User: What is the target, and where does the binder sit?

Advisor: It is a 4'-phosphopantetheinyl transferase domain-containing protein from Lysinibacillus. The binder, a nanobody, is modelled against a patch of helices and neighbouring loops. All structures and outcomes here come from computation, not experiment.

User: Here are the sequences, each numbered sequentially.

Target: MTKCNQLNIYLYKTQHVNKYNSDLFKRFLLLKEAGLADVQFQYGPYGKPFVHVPDVHFNISHSGQYLAGAVSTCSFIGIDIERIKPIDFDCIDFFMSEKEISYFKEIRLKEEKLDYFYTIWTLKEAYSKMLGMGLHMKLTEISMDNQQIKPTLKDVFCHSIRVDNLYRLSLICSQEMNLNVIHITEDLIIQELKHNQFI

Starting nanobody: EVQLVESGGGLVQTGDSLRLSCAASGSVSNINSSAWFRQAPGKQRELVARVDNDGSTAYADFAKVRFTISRDTAKQTVYLQMSSLRPEDTAVYYCAVAKGIDVYWGQGTQVTVSS

Backbone model:
Amino acid sequence: MTKCNQLNIYLYKTQHVNKYNSDLFKRFLLLKEAGLADVQFQYGPYGKPFVHVPDVHFNISHSGQYLAGAVSTCSFIGIDIERIKPIDFDCIDFFMSEKEISYFKEIRLKEEKLDYFYTIWTLKEAYSKMLGMGLHMKLTEISMDNQQIKPTLKDVFCHSIRVDNLYRLSLICSQEMNLNVIHITEDLIIQELKHNQFI
Amino acid sequence: EVQLVESGGGLVQTGDSLRLSCAASGSVSNINSSAWFRQAPGKQRELVARVDNDGSTAYADFAKVRFTISRDTAKQTVYLQMSSLRPEDTAVYYCAVAKGIDVYWGQGTQVTVSS
Repeated sequence: MTKCNQLNIYLYKTQHVNKYNSDLFKRFLLLKEAGLADVQFQYGPYGKPFVHVPDVHFNISHSGQYLAGAVSTCSFIGIDIERIKPIDFDCIDFFMSEKEISYFKEIRLKEEKLDYFYTIWTLKEAYSKMLGMGLHMKLTEISMDNQQIKPTLKDVFCHSIRVDNLYRLSLICSQEMNLNVIHITEDLIIQELKHNQFI
Repeated sequence: EVQLVESGGGLVQTGDSLRLSCAASGSVSNINSSAWFRQAPGKQRELVARVDNDGSTAYADFAKVRFTISRDTAKQTVYLQMSSLRPEDTAVYYCAVAKGIDVYWGQGTQVTVSS
């Protein structure tokens, strides 16, 4: 099992995300990182899966061709992945803080504006998922630029990367973690699940 | 999909009041925020006021004293009460709602304030 200060982020690329490969991915994550087989998933009011196992925190996200997920036995986590695509920036008034909007307006290049947009959005989505609050959070009162997160856990650690230069992946943790990004294939998922007689 | 229908715009004189209404229909669950924007000729669209799910509000500086946003959750309607109107307030006023980064817009209602 992974050390308490380490977190593996799994990226599973597929032709299209569906219920079958999402279920395989969730089961793989819990087996590989928590040693749990044959778990029953519960679903929150916003459709996000969870398990009733003490001290097991997991979260998944999908966008385009990717499923992203992580499991921790030490940290609360939230993860969000989004395909970067052209968008009207009219929505920034709904989720960016005043400081974030001010900085956003100073960015001159459209590609850099778009990158900042998805960075802030995926971080705020990941944070709301870690807290389990969904769209009920007041996203404009949280600022990721200066780490001022209210009302928040005492410690919040933000991470954000590009995936295939086409996606933004963000992770929020409640403690400092050493992150590894692991690309996996369907064959590896199936091999792991079959070896443990899960499928 | 959310459909938005604005009403209440028109021609008024300086000093008058207007109340704009925005009725939402369709998939109205999971709206996190509702807002009024305006766009004057030759200018960019700008936020006027926003109301969030918990009822908290935010206003642009020009609107803080003279305008009030409110929401009737039972009617799925958002209001903008505008008072002490000035010629500078002449614009098309747009209702908007957000579900995450998806923003739904009304077609706009014209407000014209004459001297």

With this design as the baseline, would D54N with I101G be expected to raise or lower predicted binding?

Advisor: Lower it, most likely. D54 in CDR2 forms a salt bridge with the target's K138, and I101 in CDR3 rests against the target's I87, C91, F117 and W121. The mutant cannot be placed reliably. Losing either the charge or the hydrophobic side chain could be responsible.

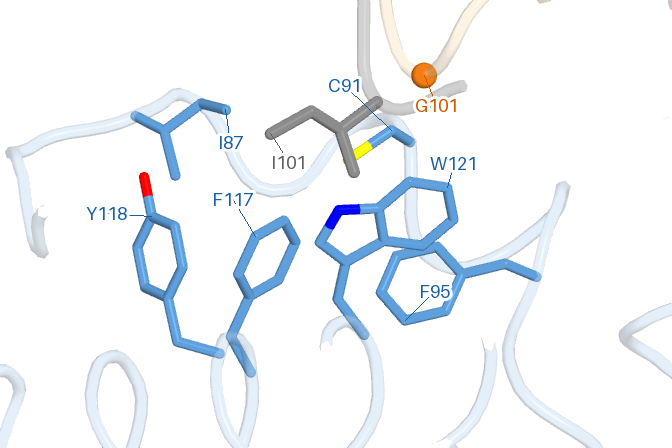
I101G overlaid on the baseline pose near the target's C91, F117 and W121, with the old side chain gray, the new orange and target residues blue. The close-ups each come from a single predicted structure, whose polar contacts are dashed; the description keeps to bonds found in a majority of the models.

User: In which direction do N32S and G100N push modelled binding?

Advisor: Downward, by prediction. N32 in CDR1 lies against the target's L135, while G100 in CDR3 grazes that residue and W121. The mutant's pose is uncertain, and these modest contacts don't explain the drop.

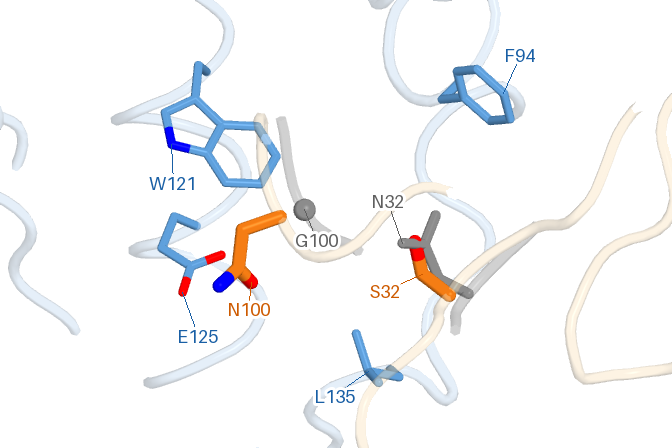
G100N and N32S with the target's W121, E125 and L135.

User: Predict how S34M with A96L shifts affinity.

Advisor: Predicted affinity drops. Both original residues just brush the target's F94, and no dependable pose emerges with the larger side chains. They may crowd the nanobody's own fold.

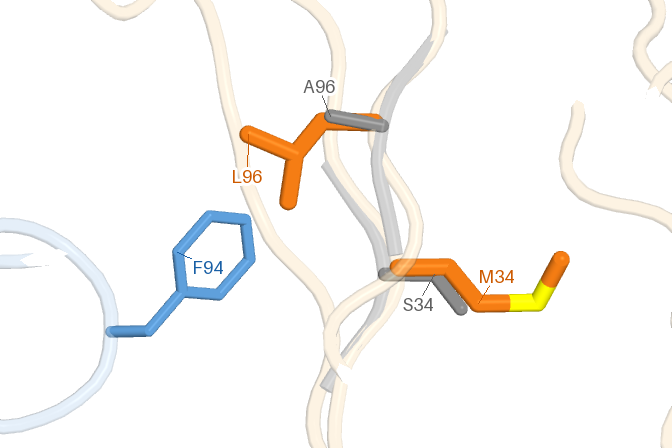
A96L and S34M overlaid on the baseline pose beside the target's F94.

User: Would D54E with A98P be expected to raise or lower binding?

Advisor: Raise it, most likely, making this the new baseline. E54 still touches the target's K138, though without the salt bridge. P98 in CDR3 keeps alanine's contact with the target's F94, while the binder's R50 leaves that ring. The contacts don't explain the gain, although proline may stiffen the loop.

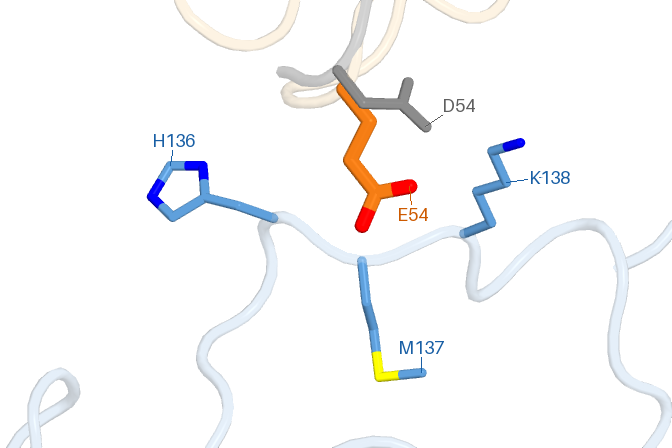
D54E beside the target's H136, M137 and K138.

User: Which way do N53S, P98F and D102H push computed binding?

Advisor: Sharply downward, in the prediction. N53 in CDR2 hydrogen-bonds to the backbone of the target's H136, P98 meets the target's F94, and D102 has no lasting contact. The mutant finds no convincing placement, so no single substitution can be blamed.

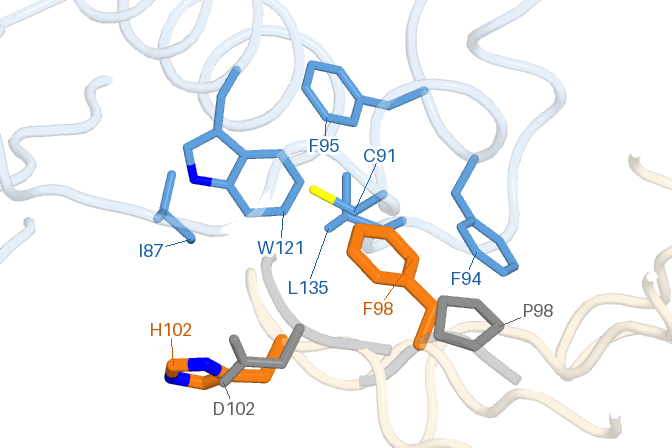
P98F and D102H with the target's C91, F94 and W121.

User: Predict the shift in affinity for N53R with D102N.

Advisor: Affinity is expected to be about unchanged, and the baseline stays. R53 gives up the hydrogen bond to the target's H136 and only skims its Y46, while position 102 remains unengaged. The binder's L47 also leaves the target's D93. That hydrogen bond appears dispensable.

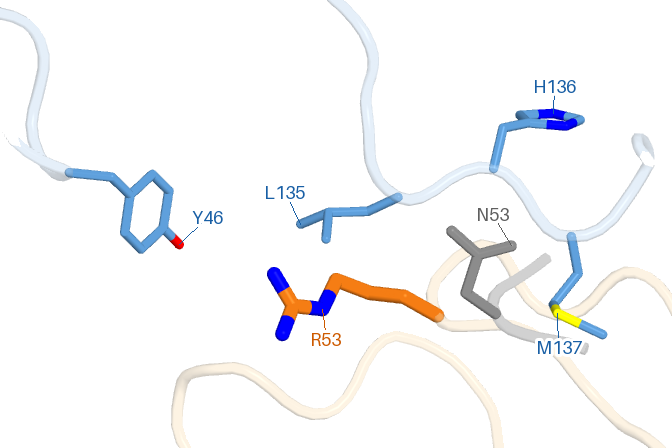
N53R near the target's Y46 and H136.

User: Are N32S, R50Y and S56G predicted to raise or lower binding?

Advisor: Most likely lower it greatly. In the baseline, N32 grazes the target's H136, while in CDR2, R50 hydrogen-bonds to the target's T140 and S56 touches its K138. The mutant has no trustworthy pose. Tyrosine may be unable to reproduce arginine's flexible polar reach.

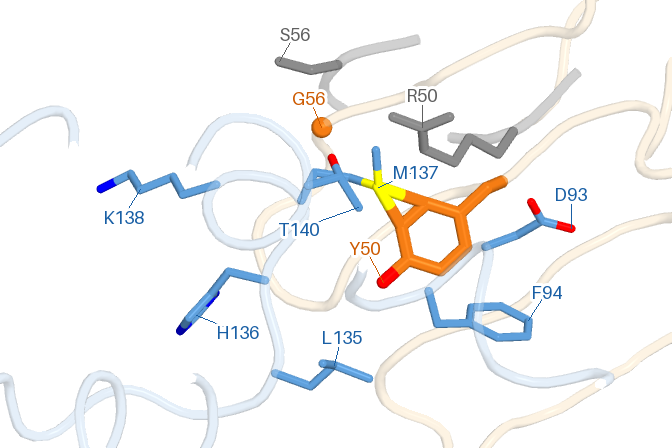
R50Y and S56G with the target's D93, K138 and T140.

User: Where do A35P, E54Q and V103A push modelled binding?

Advisor: Far downward, by prediction, with the placement unresolved. A35 in CDR1 meets the target's F94, E54 its K138, and V103 in CDR3 its D90, C91 and F94. Proline could distort the strand, glutamine removes a charge beside the lysine, and alanine offers less hydrophobic surface. Any could contribute.

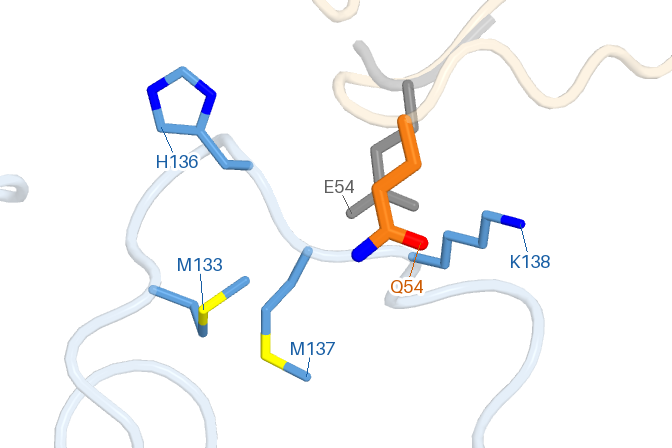
E54Q near the target's H136 and K138.

User: Predict how N32S with R50N shifts affinity.

Advisor: It likely drops steeply, and the pose is again unreliable. N32 has only its faint contact with the target's H136, whereas R50 bonds to the target's T140, which asparagine may be too short to reach. Both R50 mutants also carry N32S, however, so arginine's importance remains an inference.

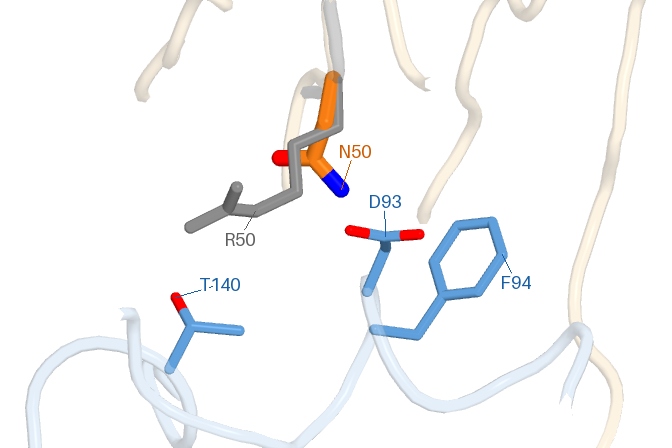
R50N overlaid on the baseline pose near the target's D93, F94 and T140.

User: Would N32Q with S33L be expected to raise or lower binding?

Advisor: Raise it, most likely, and both carry forward. Where N32 grazed the target's H136, the longer Q32 hydrogen-bonds to the target's Y46 and L135 backbone and lies against its G134. L33 turns serine's glancing contact with the target's F94 into hydrophobic packing, and the binder's P98 gains contact with the target's L135. Either CDR1 substitution could be helping.

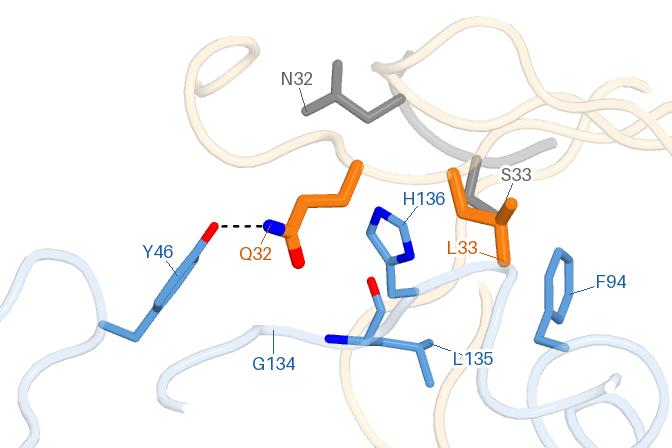
N32Q and S33L with the target's Y46, F94 and L135.

User: In which direction do L33A and N53F push predicted binding?

Advisor: Strongly downward, as modelled. A33 still touches the target's F94, and F53 trades a faint contact with the target's H136 for packing on its L135. E54 gains contacts with the target's H136 and K138, but Q32, F37 and P98 lose their holds on the target's Y46, F94 and L135, respectively. Those losses may outweigh the gains.

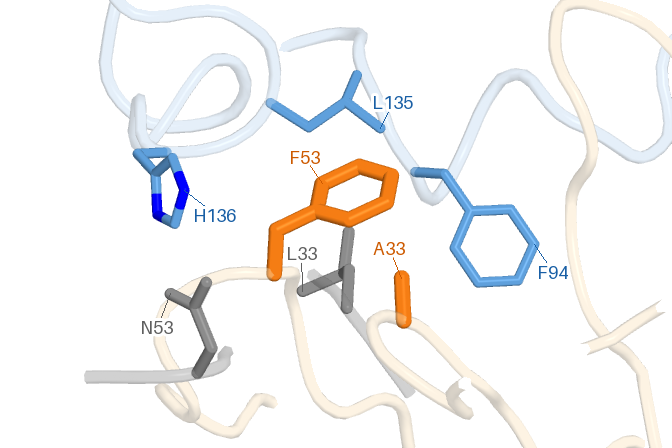
L33A and N53F with the target's F94, L135 and H136.

User: Predict the shift in affinity for N53G with P98L.

Advisor: A large drop is likely. N53 hardly meets the target's H136, while P98 rests on its F94 and L135. The mutant cannot be positioned with confidence. Both substitutions could loosen their loops, but the cause is unclear.

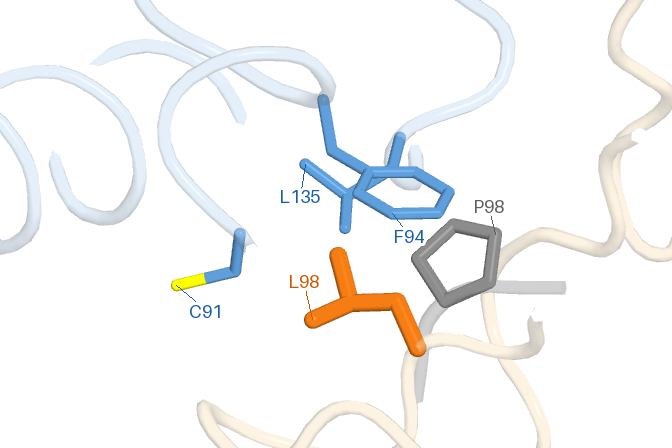
P98L near the target's C91, F94 and L135.

User: Are L33A, N53F and P98R together predicted to raise or lower binding?

Advisor: Raise it, most likely, giving a new baseline. Since L33A with N53F fares so poorly, P98R makes the difference in this background. Proline touched the target's F94 and L135; arginine extends along its F94, F95 and L139 and hydrogen-bonds to the F94 backbone. Its long, partly nonpolar chain seems to suit that hydrophobic surface.

The pose shifts too. A33 stays on the target's F94, F53 settles against its H136 and K138, and the binder's D52 gains a salt bridge to that lysine. R50 returns to the target's F94, while Q32 exchanges its bond to the target's Y46 for packing on L135.

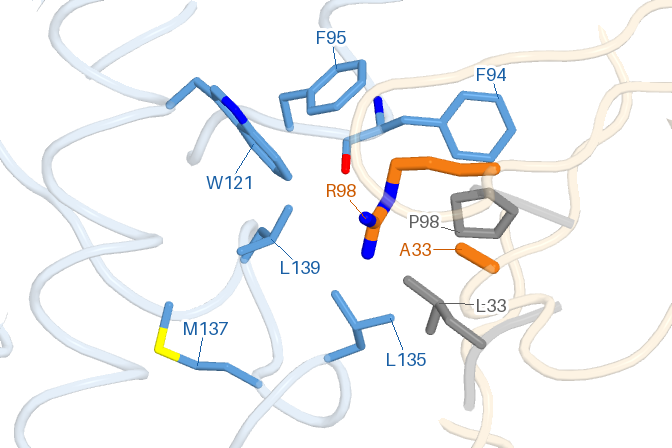
P98R and L33A with the target's F94, F95 and L139.

User: Which way do V28T, D52E and E54D push computed binding?

Advisor: Upward, by prediction, and all three are kept. Position 28 in CDR1 has no stable contact either way. D52 bridges to the target's K138 but sits near its negatively charged E141; E52 touches the lysine without the bridge or that close approach. Position 54, bridged to the lysine in this baseline, keeps the bridge as aspartate. F53 adds contact with the target's M137, while R98 loses its hydrogen bond. Reduced repulsion may explain the gain, though no substitution is isolated.

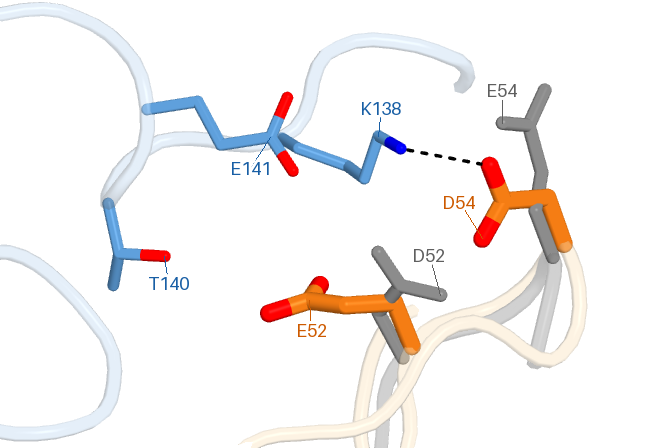
D52E and E54D with the target's K138 and E141.

User: Predict how S56A with G100F shifts affinity.

Advisor: It likely falls a long way. A56 lacks the hydroxyl that hydrogen-bonds to the target's K138. Glycine at 100 brushes the target's F95 and W121, and the much larger phenylalanine only skims its W121, E125 and L135. The binder's W105 also leaves the target's D90. Polar contact seems to be lost with little packing in return.

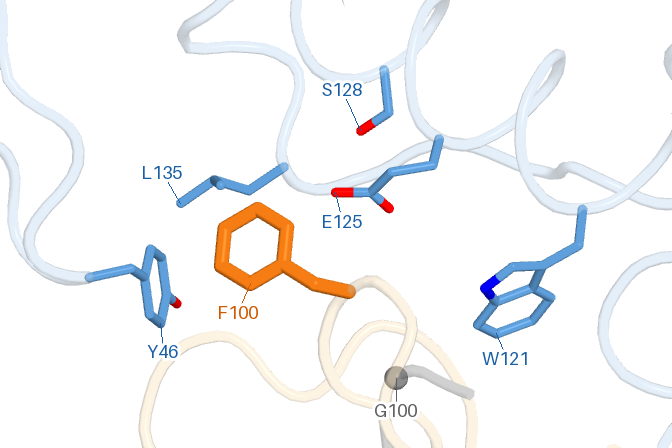
G100F near the target's W121, E125 and L135.

User: Which design is best overall?

Advisor: The one carrying V28T, N32Q, S33A, D52E, N53F and A98R, with D54 restored. It has a confidently modelled interface and is predicted to bind far better than the start.

Final nanobody: EVQLVESGGGLVQTGDSLRLSCAASGSTSNIQASAWFRQAPGKQRELVARVEFDGSTAYADFAKVRFTISRDTAKQTVYLQMSSLRPEDTAVYYCAVRKGIDVYWGQGTQVTVSS

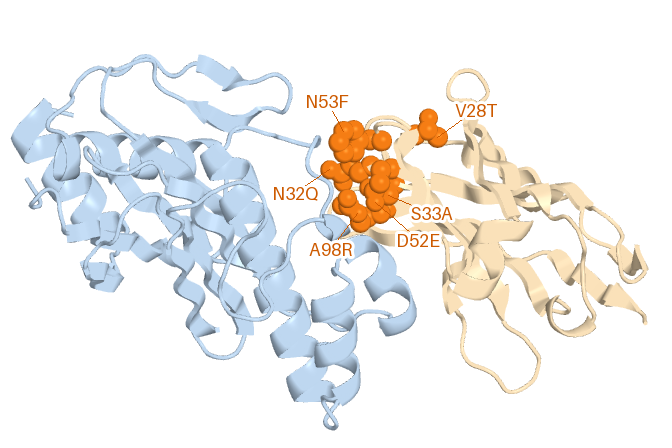
The final complex, with the target pale blue, the binder pale orange and side chains differing from the start as orange spheres.

User: What does this target want from a binder?

Advisor: The predictions favor surrounding the target's F94 with nonpolar surface from the binder's A33, A35, F37, A96 and V103, plus the long arginines at 50 and 98. R98 has the clearest support, alongside A33 and F53. Hydrophobic I101 covers the target's F117, Y118 and W121, and Q32 meets its L135.

Around the target's K138, they favor an acid at 54, a hydroxyl at 56 and aromatic packing from 53, with the acid at 52 kept clear of the target's E141. R50 hydrogen-bonds to the target's T140 and D93 backbone, while the framework's R45 pairs with the target's D90.

They disfavor serine at 32, replacing R50 or G100, neutral amides at 54, leucine or phenylalanine at 98, enlarging 34 and 96, and trimming 101 or 103. Each of these appears only alongside other substitutions, so the warnings are tentative.